Nanobody mutations against a tetracyclin repressor-like domain

The target is a tetracyclin repressor-like C-terminal domain-containing protein from Streptomycetaceae, and the binder is a nanobody.

Target sequence: MGYPFQSADRSRTLWDPALSVGQTYVALARKVGEQYGLPTGLTENERLGGSDVDLTVFQQFTQGVYDRYCSTNNFVLHGLLRGLLLTSIVILEKGGGSVARNHQWEGGLLDDLDAYVRAMWTD

Starting nanobody sequence: QVQLVESGGGLAQAGGSLRLSCAASGRTSDIIYMAWFRQPPGKEREFVAAGEWSGDRTYYADSVKGRFTISRDNAKNTVYLQMNSLKPEDTAVYYCAAAVLDLRSGGNWDTYWGQGTQVTVSS

Folding the sequences together gives this model.
């Protein structure tokens, strides 16, 4: 049983993980969003399952998490945000967006991104 | 407190090699990352390479991948940057940086910088 992430117009599936994986991502994204005042742009679809992704809002969410990740000097928080951020970037890029990068050291974020792209592959 | 001393800079020809060293002293047991940055003439400081102090992951700027290698000798508290296939655009002051865990902070780190070593690559 999957948990599809779809563009709000349903024209594209952005990511289709196992049910528990998708639900865990949404729960984490919402709590991080609440902590930092960032709406996620994720709306659970009760009828069809999964989440609809408002890519405009999700762009701002992903950028906000990226900015926090790059600005924190806390080793534990860096680790807690990394997986959420990488997953969010892959979803965003599948939807045609990207984070704006400041050319600062990003803790090797992009070196891990290819592994996430492969793990999150959907046709 | 951590003190960082870079060495190994100098003049090289295009296509040549140099090896930079950065010796750390003081509270070195709490280092979590070591990194190299560089500042080309008239430009902002930019990331070059980083490595985990206790782990094996290494990270590189795209401009140096395949040409530069970061390594470490934990017994000597030293990180190295092997610079091969040097280009004139590699001309810069190279800075060593260390992220050092502040044990009383619940996971924060402080960043310490060396004073830099000049690398000049002639065409």
């Amino acid at each position: 049983m999957g948990y599809p992430f779809q563009s709000a117009d349903r024209s594209r599936t952005l990511w289709d993980p196992a049910l528990s994986v998708g639900q865990t991502y949404v729960a984490l994204a919402r709590k991080v969003g609440e902590q930092y005042g960032l709406p996620t742009g994720l709306t659970e679809n009760e009828r069809l399952g999964g989440s609809d992704v408002d890519l405009t809002v999700f762009q701002q969410f992903t950028q906000g998490v990226y900015d926090r990740y790059c600005s924190t000097n806390n080793f534990v928080l860096h680790g807690l945000l990394r997986g959420l951020l990488l997953t969010s970037i892959v979803i965003l890029e599948k939807g045609g967006g990207s984070v704006a990068r400041n050319h600062q050291w990003e803790g090797g974020l992009l070196d891990d991104l290819d592994a996430y792209v492969r793990a999150m592959w959907t046709d | 407190q951590v003190q960082l001393v870079e060495s190994g800079g100098g003049l090289a020809q295009a296509g040549g090699s140099l090896r930079l060293s950065c010796a750390a002293s003081g509270r070195t047991s709490d280092i979590i990352y070591m990194a190299w940055f560089r500042q080309p003439p008239g430009k902002e400081r930019e990331f070059v390479a980083a490595g985990e102090w206790s782990g094996d992951r290494t990270y590189y700027a795209d401009s140096v991948k395949g040409r530069f290698t970061i390594s470490r000798d934990n017994a000597k508290n030293t990180v190295y940057l092997q610079m091969n296939s040097l280009k004139p655009e590699d001309t810069a002051v190279y800075y060593c940086a260390a992220a050092v865990l502040d044990l009383r902070s619940g996971g924060n780190w402080d960043t310490y910088w060396g004073q830099g070593t000049q690398v000049t690559v002639s065409s």

Every structure and every binding result described here was computed by a model; none was measured in a laboratory. Residues are numbered sequentially along each chain shown.

The first mutant carried one mutation in CDR3, tyrosine in place of Trp109. The tryptophan packed against the target's Asn73, Asn74, Phe75 and His78, and its backbone hydrogen-bonded to Asn73. The prediction put the mutant level with the parent sequence, which therefore stayed as it was. Tyr109 kept the backbone bonds to Asn73 and the packing on Asn73 and His78, but lost Asn74 and Phe75. Tyrosine is also aromatic, which may be why the smaller ring cost nothing overall.

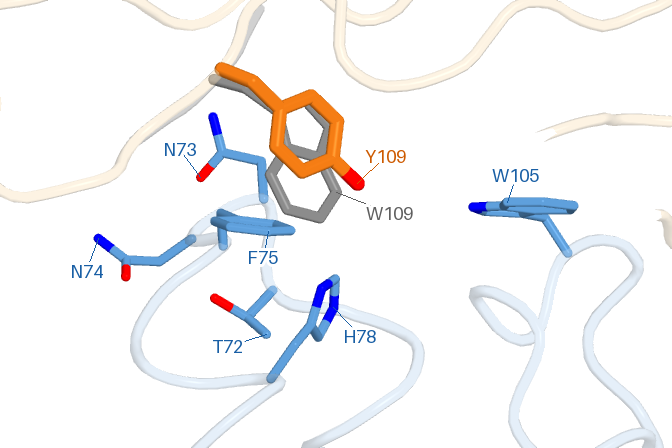
Tyrosine (orange) in place of the binder's Trp109 (gray), with the target's Thr72, Asn73, Asn74, Phe75, His78 and Trp105 in blue. These views use one predicted model apiece and draw its polar contacts as dashes; the text follows the consensus of the predictions, so the two can differ.

The second mutant combined aspartate in place of Tyr33 in CDR1 with tryptophan in place of Tyr59 in CDR2. Tyr33 had packed on the target's Trp105, and Tyr59 on its Gly108. This mutant scored above the parent sequence, and both mutations were carried forward. Asp33 now only grazed Trp105, while Trp59 reached Gly107, Gly108 and Asp111. The side chain of the binder's Arg57 also gained hydrogen bonds to the backbone of Gly107 and Gly108. The broader surface of tryptophan probably helped, but the two mutations were not separated.

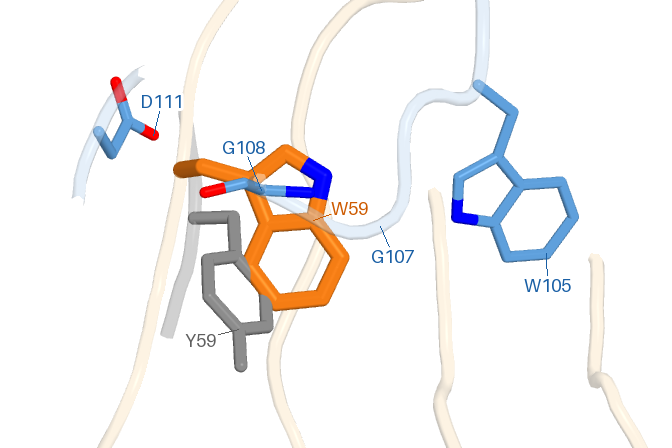
Tryptophan in place of the binder's Tyr59, with the target's Trp105, Gly107, Gly108 and Asp111.

Next came four mutations together: tyrosine in place of Arg57 in CDR2, and, in CDR3, isoleucine in place of Leu101, aspartate in place of Gly107 and methionine in place of Thr111. Arg57 formed a salt bridge with the target's Asp112, despite sitting near the like-charged Arg82, and bonded to the backbone of Gly107 and Gly108. The binder's Gly107 shared a backbone hydrogen bond with Phe75, while Leu101 and Thr111 made only slight contact with Phe75 and Trp105. The mutant was predicted to diminish binding severely, and the parent sequence stood. The model could not place the mutated residues reliably, so there are no new contacts to read. Losing the positive charge opposite Asp112 is one plausible cause among four changes.

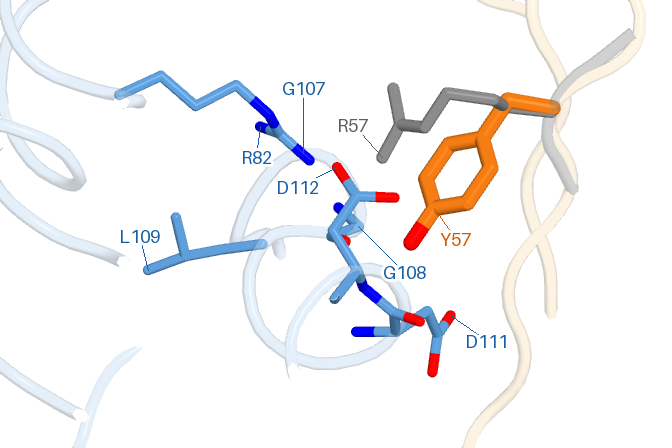
Tyrosine in place of the binder's Arg57, laid onto the earlier design's pose, with the target's Arg82, Gly107, Gly108, Leu109, Asp111 and Asp112.

Another set of four followed: serine in place of Ala50 in CDR2, and, in CDR3, tyrosine in place of Ala97, serine in place of Leu101 and tyrosine in place of Gly107. Ala97 packed on the target's Trp105, which Ala50 just reached. Leu101 lay at the edge of Phe75, and Gly107 held its backbone bond to that same residue. Predicted affinity was far lower, and none of the four was kept. Again the model gave no dependable placement. A bulky side chain at Gly107 may have disturbed the close backbone contact, though the set does not isolate it.

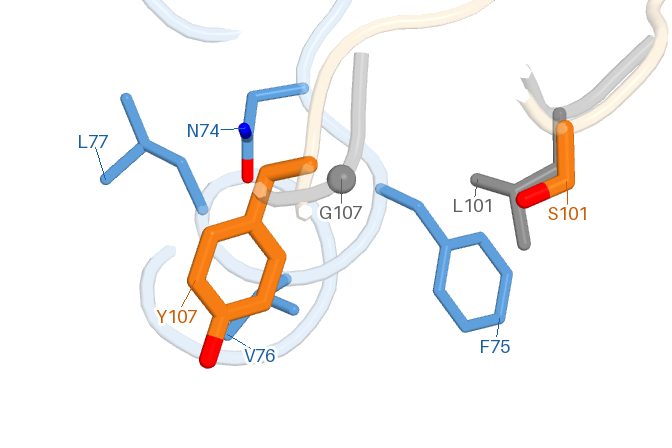
Tyrosine in place of the binder's Gly107 and serine in place of Leu101, laid onto the earlier design's pose, with the target's Asn74, Phe75, Val76 and Leu77.

The fifth mutant paired isoleucine in place of Trp59 with phenylalanine in place of Leu101. Trp59 covered the target's Gly107, Gly108 and Asp111, and Leu101 lightly met Phe75. The pair came out far behind in the prediction, so the parent sequence was unchanged. No trustworthy arrangement emerged for either new residue. Isoleucine offers a smaller, non-aromatic surface than tryptophan, which may have mattered, but the phenylalanine could share the blame.

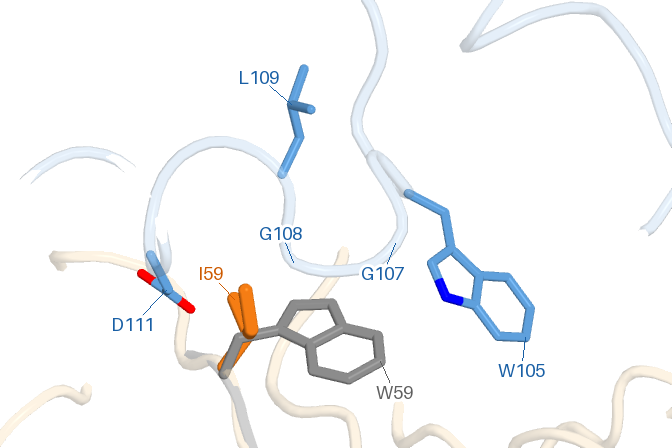
Isoleucine in place of the binder's Trp59, laid onto the earlier design's pose, with the target's Trp105, Gly107, Gly108, Leu109 and Asp111.

Four mutations then arrived at once: asparagine in place of Asp30 in CDR1, and, in CDR3, tryptophan in place of Ala97, tyrosine in place of Trp109 and glutamate in place of Thr111. Asp30 had no steady contact with the target, and Thr111 scarcely met Trp105. Ala97 packed on Trp105, while Trp109 covered Thr72, Asn73, Asn74, Phe75 and His78. The combination was computed to be favorable, and all four mutations joined the parent sequence. Trp97 packed on Trp105, which the binder's Phe47, Ala50 and Trp59 now contacted too. Tyr109 kept Asn73, Asn74 and His78, and Glu111 touched nothing steadily. The larger aromatic surface at position 97 is a likely contributor, but the contacts cannot divide the credit.

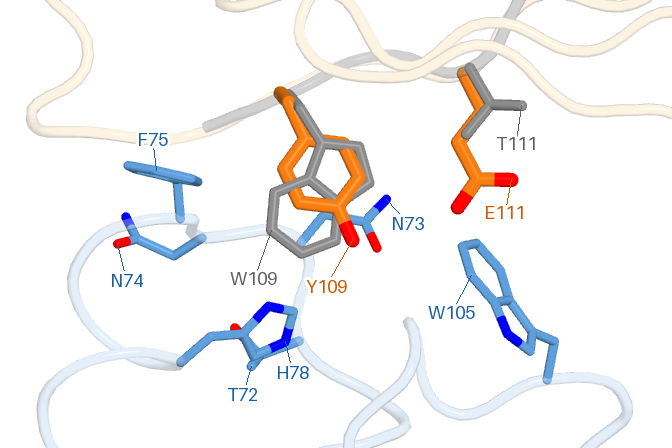
Tyrosine in place of the binder's Trp109 and glutamate in place of Thr111, with the target's Thr72, Asn73, Asn74, Phe75, His78 and Trp105.

The seventh mutant put tyrosine in place of Trp59 and tryptophan in place of Tyr109, the residues the starting sequence had there. Trp59 was packing on the target's Trp105, Gly108 and Asp111, and Tyr109 on Asn73, Asn74 and His78. Predicted affinity dropped sharply, and neither mutation was retained. The model lost its confident placement of both residues. Tyrosine's smaller surface at position 59 may be part of the reason, although the pair leaves this open.

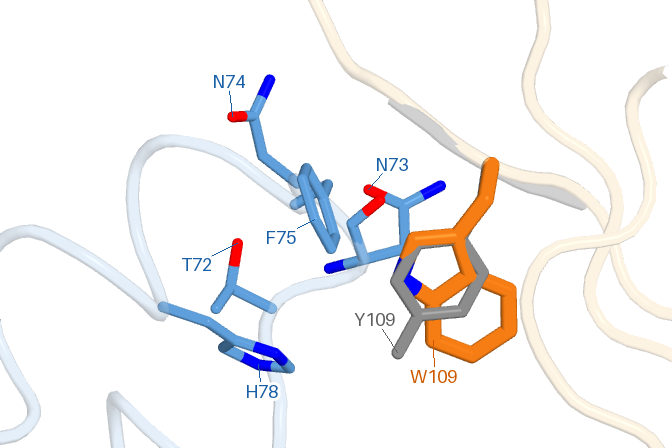
Tryptophan in place of the binder's Tyr109, with the target's Thr72, Asn73, Asn74, Phe75 and His78.

Methionine in place of Trp59 was then tried with tyrosine in place of Asn108 in CDR3. Trp59 held the contacts just described, and the side chain of Asn108 hydrogen-bonded to the target's Asn74. This mutant scored far below the parent sequence, which went forward untouched. Neither new residue could be positioned with confidence. Methionine lacks an aromatic ring, and tyrosine is much larger than asparagine; either change could have hurt.

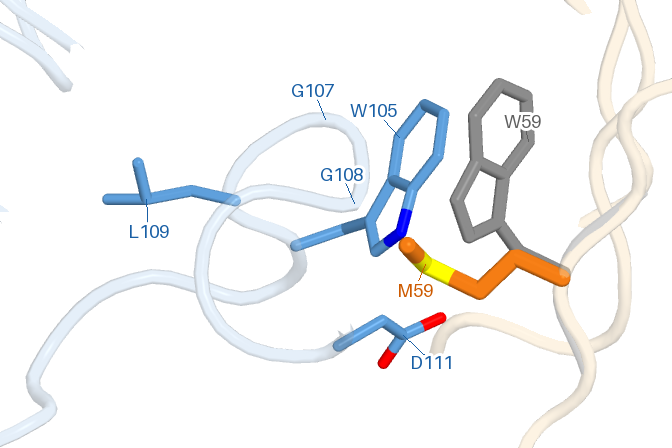
Methionine in place of the binder's Trp59, laid onto the earlier design's pose, with the target's Trp105, Gly107, Gly108, Leu109 and Asp111.

The ninth mutant had a single mutation in CDR1, phenylalanine in place of Ile32, which packed on the target's Phe75. It was predicted to boost binding, and Phe32 became part of the parent sequence. The new ring stayed on Phe75, where the binder's Leu101 now packed as well, and Glu111 gained a hydrogen bond to Asn73. An aromatic side chain probably suits the aromatic surface of Phe75.

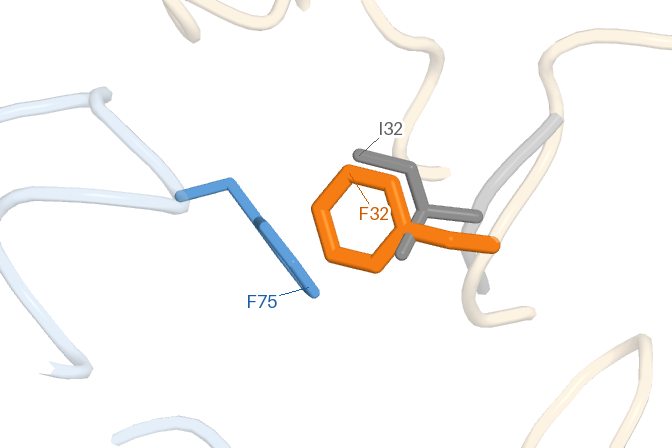
Phenylalanine in place of the binder's Ile32, with the target's Phe75.

Two mutations came next: arginine in place of Ala50 and threonine in place of Ser105 in CDR3. Ala50 packed on the target's Trp105, whereas Ser105 had no lasting contact. The pair was computed to be strongly unfavorable and was dropped. The interface could no longer be modelled with confidence. A long, charged side chain may fit poorly where small Ala50 sat against Trp105, though threonine was also present.

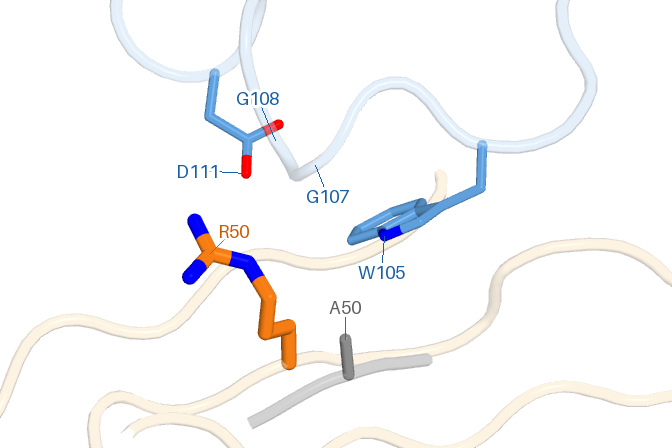
Arginine in place of the binder's Ala50, with the target's Trp105, Gly107, Gly108 and Asp111.

The eleventh mutant combined leucine in place of Phe32, tyrosine in place of Trp59, glutamate in place of Arg104 in CDR3 and tryptophan in place of Tyr109. Phe32 packed on the target's Phe75, Trp59 on Trp105, Gly108 and Asp111, and Tyr109 on Asn73, Asn74 and His78; Arg104 had no steady contact. In the prediction it fell far behind, leaving the parent sequence as before. Yet Leu32 and Tyr59 kept their partners, and Trp109 added hydrogen bonds to Asn73 while losing His78. Leu101 came off Phe75, and Glu111 lost its bond to Asn73. These modest losses do not fully explain so large a drop.

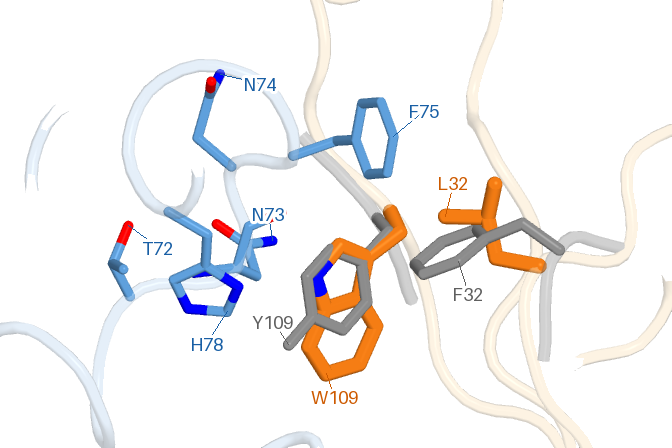
Tryptophan in place of the binder's Tyr109 and leucine in place of Phe32, with the target's Thr72, Asn73, Asn74, Phe75 and His78.

A lone mutation followed, glycine in place of Ala35 in CDR1, a residue without steady target contact. Predicted affinity was higher, and Gly35 was carried forward. It touched nothing on the target either. Elsewhere, the binder's Arg45 exchanged a backbone hydrogen bond to Gln104 for one from its side chain, and Glu111 lost its bond to Asn73. The contacts offer no clear reason for the gain.

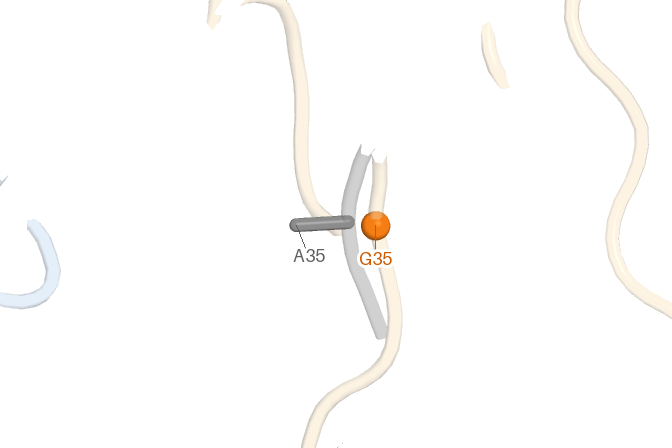
Glycine in place of the binder's Ala35, with no target residue close enough to be drawn.

The thirteenth mutant had only tyrosine in place of Leu101, which packed on the target's Phe75. It scored far below the parent sequence, and Leu101 remained. Tyr101 still packed on Phe75, but the neighboring Tyr109 no longer did. The bulkier side chain may have crowded Tyr109 away.

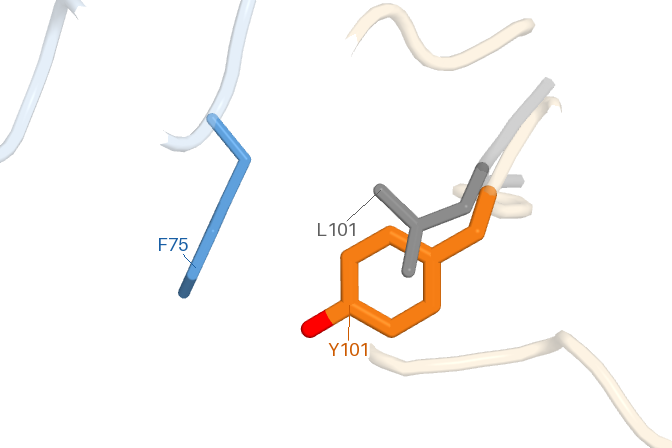
Tyrosine in place of the binder's Leu101, with the target's Phe75.

Position 109 was then changed by itself, with aspartate in place of Tyr109. The tyrosine packed on the target's Asn73, Asn74, Phe75 and His78, and shared a backbone hydrogen bond with Asn73. The mutation was predicted to diminish binding greatly, so Tyr109 stayed. The model offered no reliable position for Asp109. A small, charged side chain cannot replace the aromatic packing, which is the likeliest explanation.

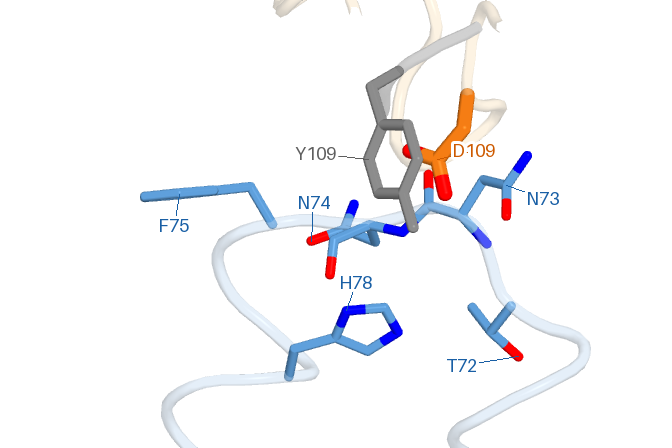
Aspartate in place of the binder's Tyr109, laid onto the earlier design's pose, with the target's Thr72, Asn73, Asn74, Phe75 and His78.

The last mutant paired tyrosine in place of Trp59 with alanine in place of Trp97. Both tryptophans packed on the target's Trp105, and Trp59 also covered Gly108 and Asp111. The pair came out far behind in the prediction, and the parent sequence kept both tryptophans. No confident arrangement was found for the replacements. Less aromatic surface facing Trp105 is a reasonable suspect, but the two losses were not tested apart.

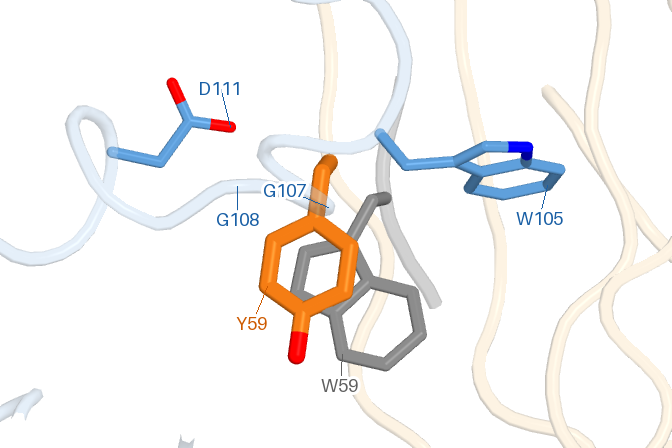
Tyrosine in place of the binder's Trp59, with the target's Trp105, Gly107, Gly108 and Asp111.

The best design overall was thus the parent sequence that took in glycine at position 35, and its predicted affinity is far higher than that of the starting nanobody.

Final nanobody sequence: QVQLVESGGGLAQAGGSLRLSCAASGRTSNIFDMGWFRQPPGKEREFVAAGEWSGDRTWYADSVKGRFTISRDNAKNTVYLQMNSLKPEDTAVYYCWAAVLDLRSGGNYDEYWGQGTQVTVSS

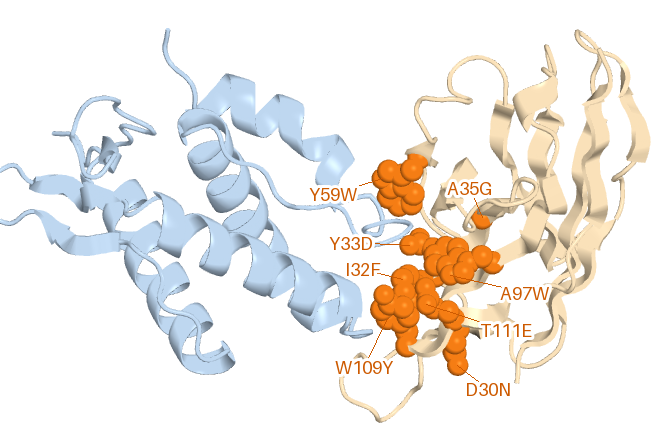
The whole final complex, with the target in pale blue, the binder in pale orange and the side chains that differ from the start as orange spheres.

The predictions favor a binder that lays aromatic side chains over two aromatic residues of this target, Trp105 and Phe75. For Trp105, they favor tryptophan at binder positions 59 and 97. Tyrosine, isoleucine and methionine at 59 all appeared in mutants that fell far behind, though always alongside other mutations. Position 50, also against Trp105, is best left as small alanine; serine and arginine there both came in losing combinations.

For Phe75, phenylalanine at position 32 is the clearest gain, since it was tested alone against isoleucine. Leucine suits position 101: tyrosine alone was strongly unfavorable, and other replacements failed in company. Position 109 needs an aromatic residue to cover Phe75 and the neighboring Asn73, Asn74 and His78. Tyrosine and tryptophan were equivalent in the starting design, while aspartate alone was very costly.

Polar and backbone contacts complete the interface. Arginine at position 57 can pair with the target's Asp112, asparagine at 108 can bond to Asn74, and glycine at 107 allows a close backbone contact with Phe75. Replacing any of them coincided with a large predicted loss, but never in isolation. Glycine at position 35 is favored for reasons the contacts do not show, and the separate values of Asn30, Asp33 and Glu111 remain unknown. Above all, the predictions advise against trading the aromatic residues at this interface for small or charged ones.